# Shaping a nanobody against a bacterial ferredoxin subunit

The target is the ferredoxin subunit of a bacterial non-heme iron oxygenase.

Target sequence: MARFVKVADVGEVPPGTVKLVFVEGFPVALYNVEGQVYATDDTCTHDEASMSEGKLTGPVIKCYLHGAEYDVRTGKVLRMPAVAPLNTHAVKVEGKEIWVSLDGQGQGGGSL

Starting nanobody, numbered sequentially rather than by an antibody scheme: QVQLVESGGSLVQPGGSLRLSCAASGRLSRFKVVGWFRQAPGKEREFVAAIYIRDGITNYADSAKGRFTLSRDNTKNTVYLQMNSLKPDDTAVYYCAALFLGRGMTPAEGRWYWGQGTQVTVSS

The predicted pose of the binder on its target:
């Protein structure tokens, strides 16, 4: 059974933004794409850059250091130099709270 | 290759305080996260607190909030856990853990390195 941890309130992640959160010490980036919240590992697969410091355009996150791009909904690499996808994590929204599980890979985003 | 050495575990009365130390064999800047987990007899290991090394951002389990404080000393490559208002339920082996995500690694290839643990016992 998947274990969810509360990581933020919905108001902390406005549309079009990315936020760094921690799931029991593990760094995770939350993305709000038009009212849907997605989660990936915060560490760029090409380098050590924080994805939460990147630029989010629609569902595309651009790493600030070398310009790797990923689809935040799937973790898929969209632009070199990245080769490996970002791990995605399950998100659920209950009331005003955002919860993340590291146990279930890539279940898609949670509706706000 | 990575060594983490915990110290400071002791027997203490309820309401007391302890300070745990975790000394790393190399620079703390090599790690993404350093933190503390604990395991009581017959229970699963559980998260206590962690610090994101680059930014100094801390994260605490609900059981630790308001009572425990993480800090670090980069010159000694050491992370500290100050534990106040200790309760019998805090009795456990406390493990230092460090998350290493090296250049060129995927997040799935990242590894938690663990110390050997230090015993904390809260008993009258």
């Amino acid at each position: 059974m998947a274990r969810f941890v509360k990581v933020a309130d919905v108001g902390e992640v406005p549309p079009g933004t990315v936020k760094l959160v921690f799931v029991e010490g593990f760094p995770v980036a939350l993305y709000n794409v038009e009212g849907q919240v997605y989660a990936t590992d915060d560490t760029c697969t090409h380098d050590e850059a924080s994805m939460s410091e990147g630029k989010l355009t629609g569902p595309v996150i651009k790493c600030y250091l070398h310009g790797a791009e990923y689809d935040v909904r799937t973790g898929k690499v969209l632009r070199m130099p990245a080769v490996a996808p970002l791990n995605t994590h399950a998100v659920k929204v209950e009331g005003k709270e955002i919860w993340v599980s590291l146990d279930g890979q890539g279940q898609g985003g949670g509706s706000l | 290759q990575v060594q983490l050495v915990e110290s400071g575990g002791s027997l203490v009365q309820p309401g007391g305080s302890l300070r745990l130390s975790c000394a790393a064999s190399g620079r703390l800047s090599r790690f993404k996260v350093v933190g503390w987990f604990r395991q009581a007899p017959g229970k699963e290991r559980e998260f206590v607190a962690a610090i994101y090394i680059r930014d100094g951002i801390t994260n605490y389990a609900d059981s630790a909030k308001g009572r425990f404080t993480l800090s670090r000393d980069n010159t000694k490559n050491t992370v500290y856990l100050q534990m106040n208002s200790l309760k019998p339920d805090d009795t456990a082996v406390y493990y230092c853990a460090a998350l290493f995500l090296g250049r060129g690694m995927t997040p799935a290839e990242g590894r938690w390195y663990w110390g050997q643990g230090t015993q904390v016992t809260v008993s009258s």

All structures and binding effects here are computed, so experiments might show something different.

## The surface around target Phe22 and Gly25

Could mutating the nanobody's Asn59 to His and Arg103 to Ser boost its affinity?

Prediction: No, binding likely falls sharply. In the starting design, Asn59 in CDR2 rests against target Phe22 and hydrogen-bonds to the backbone of target Gly25, while Arg103 in CDR3 only grazes target Glu48. The variant has no reliable bound structure, and neither mutation can be singled out.

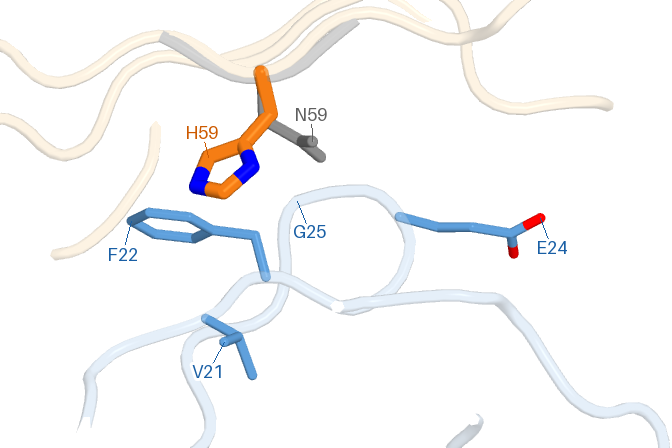
Asn59 to His, overlaid on the earlier pose near target Phe22 and Gly25, with the old side chain gray, the new one orange and target residues blue. The close-ups each come from a single predicted structure, whose polar contacts are dashed; the text counts only contacts that most of the models share.

Up, down or flat: binding after Val33 to Ser?

Prediction: Up. This CDR1 position trades a greasy contact with target Pro27 for a hydrogen bond to the target's Gly25 backbone, though framework Phe47 loses its contact with that glycine. A small hydroxyl seems to suit the exposed backbone. This design becomes the current lead.

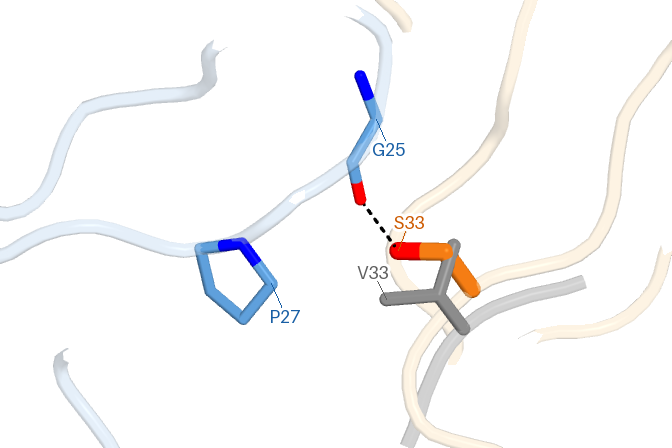
Val33 to Ser beside target Gly25 and Pro27.

Should a Ser33 to Thr variant bind worse than the current lead?

Prediction: No, about the same. Threonine keeps the hydrogen bond to target Gly25 and adds some packing there, apparently for no net benefit. Ser33 stays.

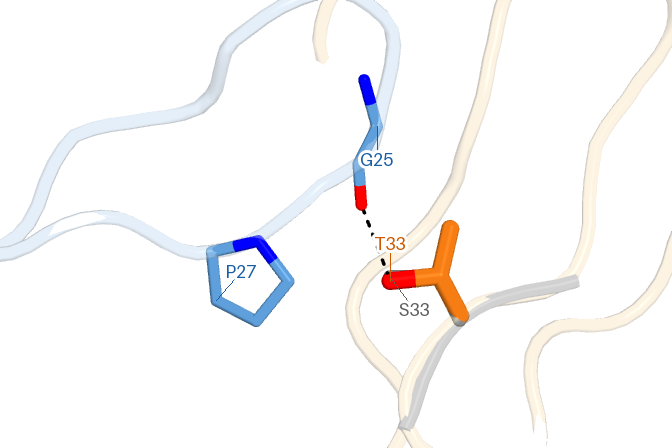
Ser33 to Thr beside target Gly25 and Pro27.

Could Ile57 to Met, together with Asn59 to Tyr, strengthen binding?

Prediction: No, it likely weakens it greatly. Both original CDR2 residues lie against target Phe22, and the variant finds no convincing pose. Longer side chains may crowd that ring, but their separate effects are unknown.

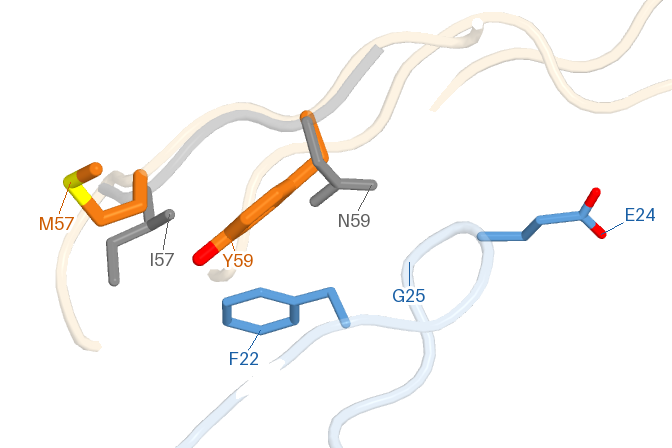
Ile57 to Met and Asn59 to Tyr, overlaid on the earlier pose near target Phe22, Glu24 and Gly25.

## CDR1 and CDR2, from target Leu20 to Glu53

Does binding rise, fall or hold after Asp55 to Arg?

Prediction: It rises. In CDR2, Asp55 only brushes target Leu20. Arginine packs against the target's Leu20, Ser50 and Glu53, hydrogen-bonds to its Ser50 and Ser52, and forms a salt bridge with its Glu53. Reach and positive charge probably both help beside this acidic residue.

The pose shifts too: the nanobody's Arg54 gives up its own bridge to target Glu53, Tyr52 gains packing and a hydrogen bond with target Asp42, and Phe47 returns to target Gly25. Arg55 joins Ser33 in the current lead.

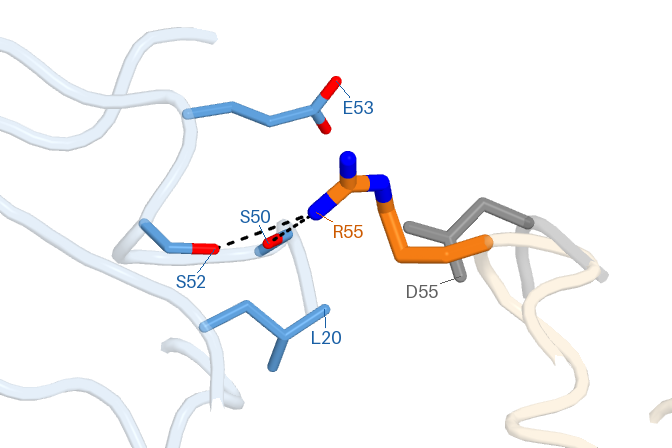
Asp55 to Arg near target Leu20, Ser50, Ser52 and Glu53, with the old binder overlaid on the new pose.

Would combining Ser33 to Ala with Ile57 to Tyr leave binding below the current lead's?

Prediction: Yes, far below. No dependable pose emerges. Alanine removes the hydroxyl that bonds to target Gly25, and tyrosine puts a large ring where isoleucine meets target Phe22. Either could be responsible.

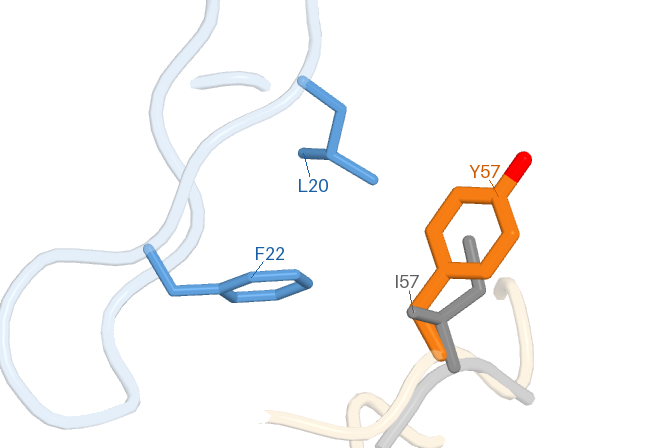
Ile57 to Tyr, overlaid on the earlier pose beside target Leu20 and Phe22.

Could Tyr52 to Phe improve affinity?

Prediction: No, it likely costs a great deal. This CDR2 ring still packs on the target's Leu20, Phe22 and Pro27, but loses both packing and hydrogen bonding with its Asp42. Arg55 also leaves target Ser50. New polar contacts from Arg54 and Arg103 do not appear to compensate, suggesting that the tyrosine hydroxyl is an important anchor.

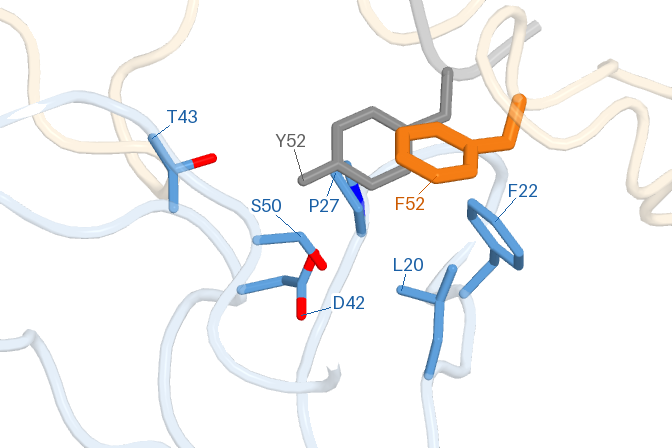
Tyr52 to Phe among target Leu20, Phe22, Pro27 and Asp42.

Up, down or flat: what follows Asn59 to Val?

Prediction: Far down. Asn59 packs against target Phe22 in the current lead, yet the more hydrophobic valine yields no reliable complex. The site may need a polar amide, or may dislike branching so close to the backbone.

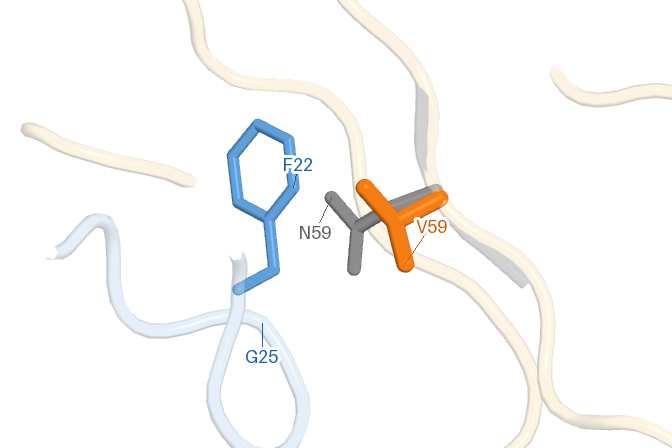
Asn59 to Val, overlaid on the earlier pose near target Phe22 and Gly25.

Should a design with Ser33 to Ile and Arg54 to Asn bind worse than the current lead?

Prediction: Yes, worse. Ile33 packs on target Phe26 and Pro27 but cannot keep serine's hydrogen bond to target Gly25. Asn54 bonds to the target's Glu48 backbone, where arginine made only glancing contact. The loss fits a preference for a hydroxyl at position 33, although removing a positive charge near acidic target residues could also matter.

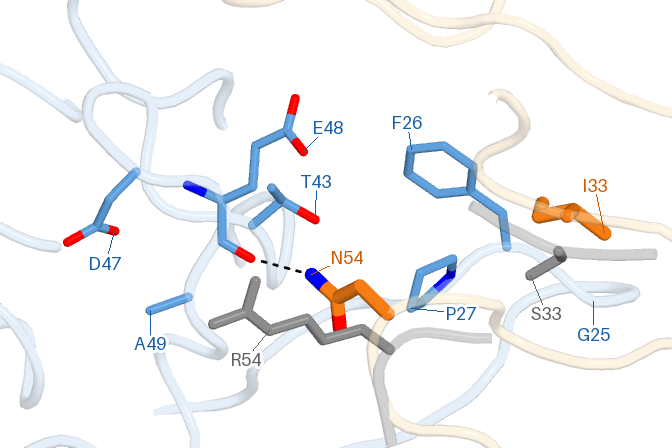
Ser33 to Ile and Arg54 to Asn near target Gly25, Phe26, Pro27 and Glu48.

Could Ser33 to Arg tighten binding?

Prediction: No, binding likely drops steeply. The model cannot place this variant with confidence. Arginine can donate hydrogen bonds, but is probably too long for the spot where serine meets the target's Gly25 backbone.

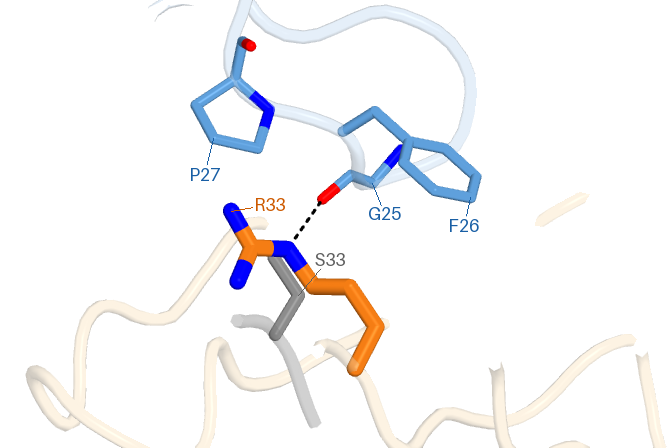
Ser33 to Arg near target Gly25, Phe26 and Pro27.

Which way does binding move after Arg55 to Asn?

Prediction: Down. Short, neutral asparagine only skims target Leu20, giving up the bonds to the target's Ser50, Ser52 and Glu53. The pose shifts, and Tyr52 loses target Asp42. Arg54 takes over the salt bridge and Arg103 reaches target His46, but these seem to be incomplete substitutes.

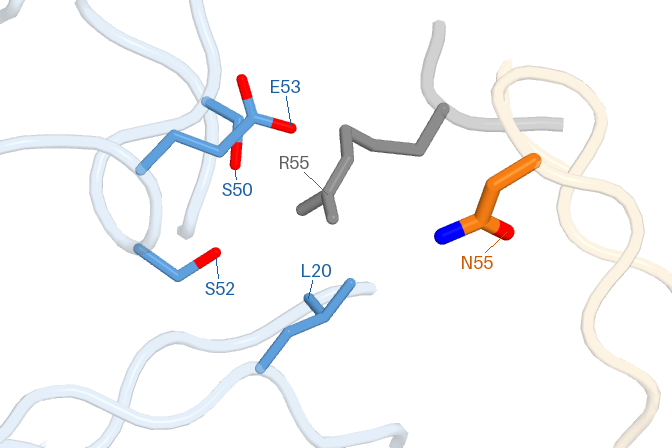
Arg55 to Asn near target Leu20, Ser50, Ser52 and Glu53.

## The CDR2 face and its neighbors

Is a variant with Arg54 to Leu and Trp112 to Leu likely to trail the current lead?

Prediction: Yes, by a wide margin. Arg54 hovers by the target's acidic Asp47 and Glu48, while Trp112 in CDR3 lies against target Gly25. With both replaced, no credible pose remains. The lost charge, the lost ring or both could be the cause.

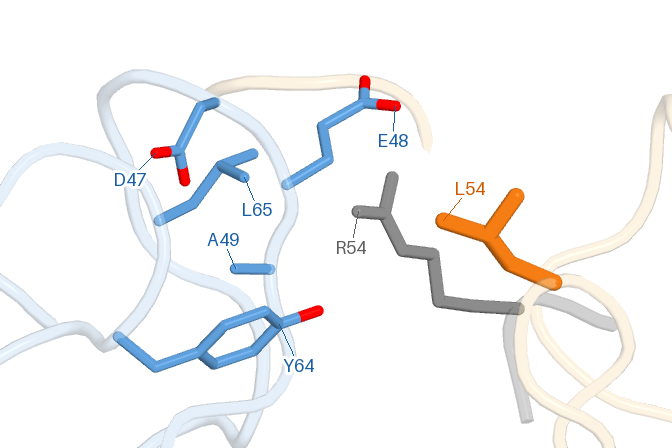
Arg54 to Leu near target Asp47, Glu48, Ala49, Tyr64 and Leu65.

Could Asn59 to Leu boost affinity?

Prediction: No, it likely reduces it severely. Leucine touches more of the target, spanning its Leu20, Val21 and Phe22. However, the pose moves, and the nanobody's Ile57 loses target Phe22 while Phe47 and Ala50 pick it up. Extra hydrophobic contact here seems to come at the expense of the overall fit.

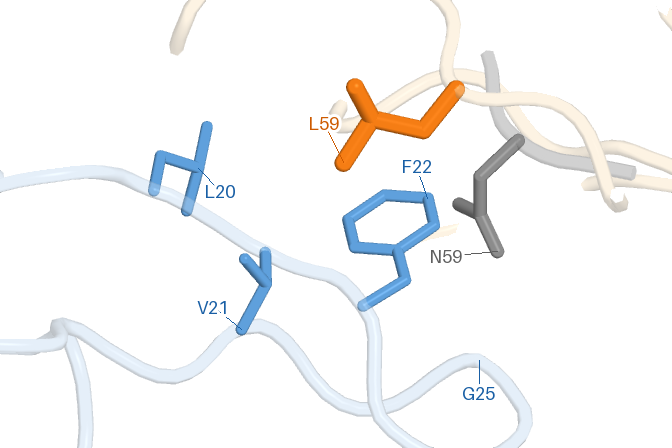
Asn59 to Leu near target Leu20, Val21, Phe22 and Gly25.

Up, down or flat: binding after Arg55 to Ile?

Prediction: Sharply down. No trustworthy pose is found. Isoleucine offers neither hydrogen bonds for target Ser50 and Ser52 nor a charge for target Glu53, which suggests that arginine provides more than packing.

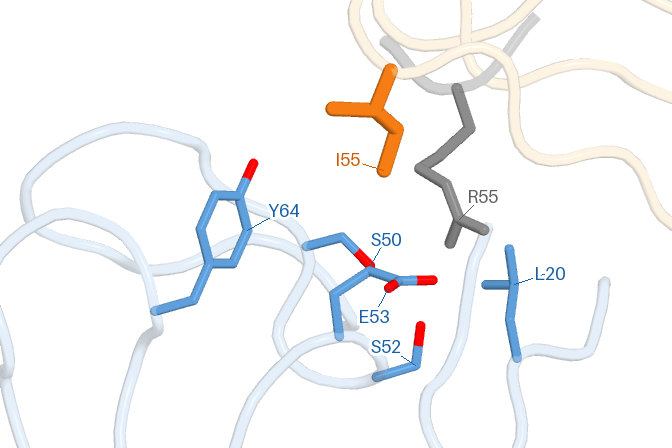
Arg55 to Ile near target Leu20, Ser50, Ser52 and Glu53.

Should Asn59 to Gln bind less well than the current lead?

Prediction: No, about equally. Glutamine keeps the contact with target Phe22 and hydrogen-bonds to the target's Gly25 backbone. Elsewhere, Lys32 and Arg54 gain polar contacts while Tyr52 loses target Asp42. Retaining the amide may explain why this swap is tolerated when valine and leucine are not. Asn59 stays.

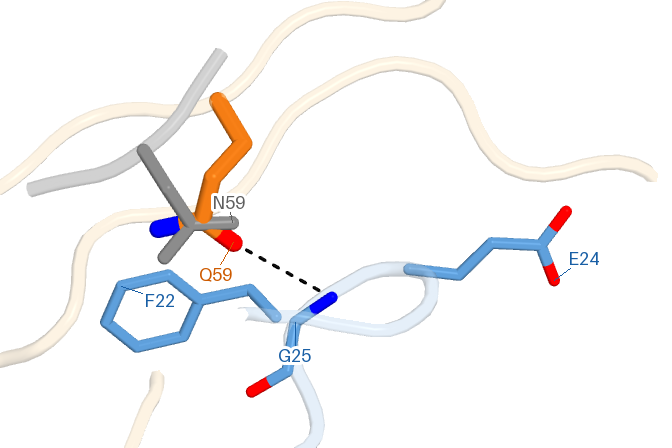
Asn59 to Gln near target Phe22, Glu24 and Gly25.

Could Ala50 to Arg, paired with Arg54 to Gln, strengthen binding?

Prediction: No, a large loss is likely. Both CDR2 residues touch the target only lightly, Ala50 at its Gly25 and Arg54 around its Glu48, so existing contacts say little about why no clear pose forms. Arginine may not fit in alanine's place, but the pair cannot establish that.

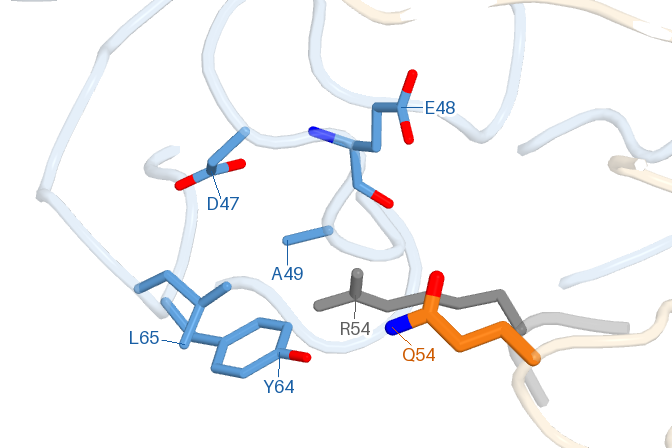
Arg54 to Gln, overlaid on the earlier pose near target Asp47, Glu48 and Ala49.

Does binding climb, drop or hold after Tyr52 to Ser?

Prediction: It drops a long way. Serine keeps only target Phe22, losing the target's Leu20, Pro27 and Asp42, and the pose shifts. Taken with the phenylalanine result, this implies that the position needs both the ring and the hydroxyl at its tip.

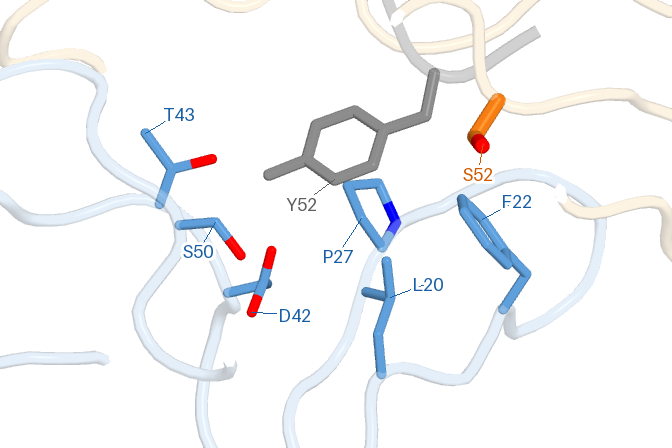
Tyr52 to Ser near target Leu20, Phe22, Pro27 and Asp42.

## CDR3 and the patch around target Asp41 and Thr43

Would Ala50 to Val with Pro107 to Asp bind worse than the current lead?

Prediction: Yes, much worse. Ala50 sits just within reach of target Gly25, and Pro107 in CDR3 rests on target Asn87. The variant has no well-defined pose. Valine adds bulk, while aspartate removes a rigid ring and brings negative charge near target Asp41, so there are several possible causes.

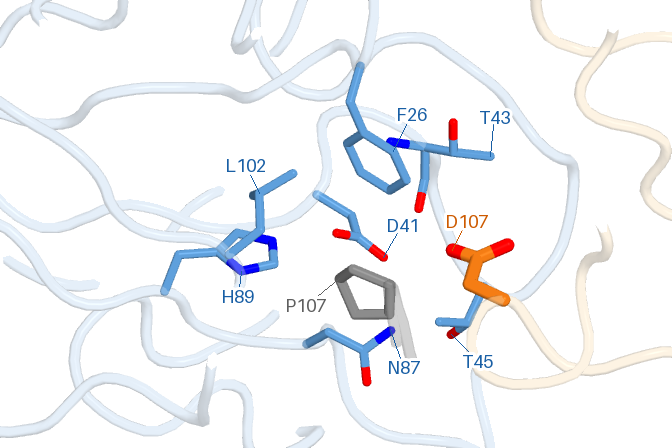
Pro107 to Asp, overlaid on the earlier pose near target Asp41, Thr45 and Asn87.

Could Lys32 to Asn, together with Leu101 to Trp, boost affinity?

Prediction: Yes, it likely does. In CDR1, Lys32 only grazes target Thr43, whereas Asn32 hydrogen-bonds to it. In CDR3, Leu101 has no consistent target contact, whereas tryptophan's broad ring covers the target's Phe26, Asp41 and Thr43. Both plausibly help, though neither is tested alone, and both enter the current lead.

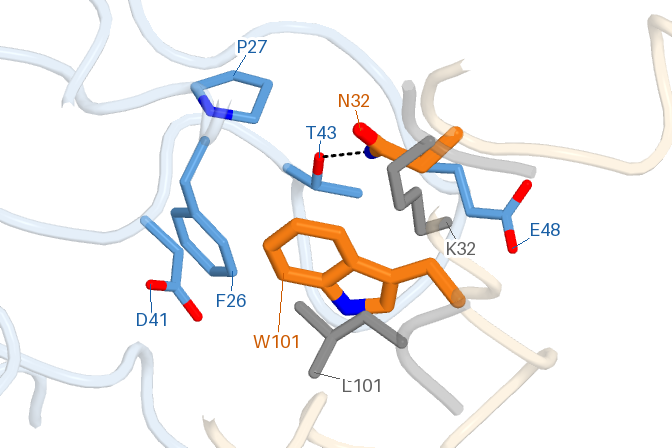
Lys32 to Asn and Leu101 to Trp near target Phe26, Asp41 and Thr43.

## The whole interface

The best design overall carries Lys32 to Asn, Val33 to Ser, Asp55 to Arg and Leu101 to Trp. It is predicted to bind far better than the starting nanobody, and its interface is modelled with confidence.

Final sequence: QVQLVESGGSLVQPGGSLRLSCAASGRLSRFNSVGWFRQAPGKEREFVAAIYIRRGITNYADSAKGRFTLSRDNTKNTVYLQMNSLKPDDTAVYYCAALFWGRGMTPAEGRWYWGQGTQVTVSS

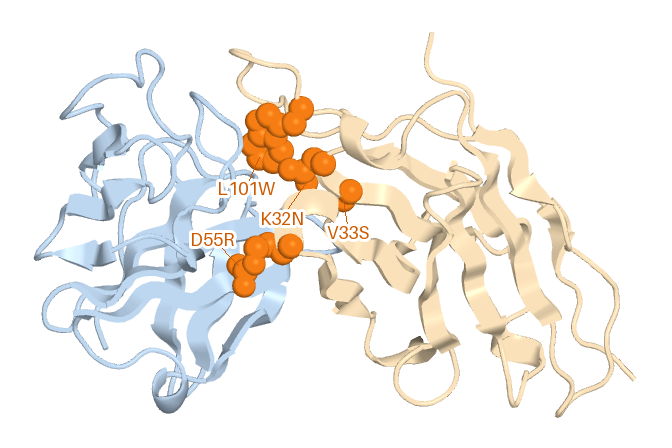
The final complex, with the target pale blue, the nanobody pale orange and the side chains that differ from the start shown as orange spheres.

The predictions favor a binder that covers the target's hydrophobic Leu20, Phe22, Phe26 and Pro27 while satisfying the polar groups around them. CDR2 carries much of this. Position 52 wants tyrosine, with its ring on that surface and its hydroxyl on target Asp42. Position 55 wants arginine's reach and charge for target Ser50, Ser52 and Glu53. Beside target Phe22, Ile57 supplies packing and position 59 prefers an amide, Asn or Gln.

Position 33 favors a small hydroxyl, Ser or Thr, although its bond to target Gly25 is not among the final model's main contacts. Asn32 and Trp101 are favored as a pair around target Thr43. Completing the modelled interface, Leu99 meets target Phe26, Phe47 and Trp112 flank target Gly25, and Arg54 bonds to the backbone of target Asp47 and Glu48.

The predictions argue against removing either the ring or the hydroxyl of Tyr52, putting a short or greasy side chain at position 55, placing arginine at position 33, or swapping the amide at position 59 for a hydrophobic group, even one that touches more of the target.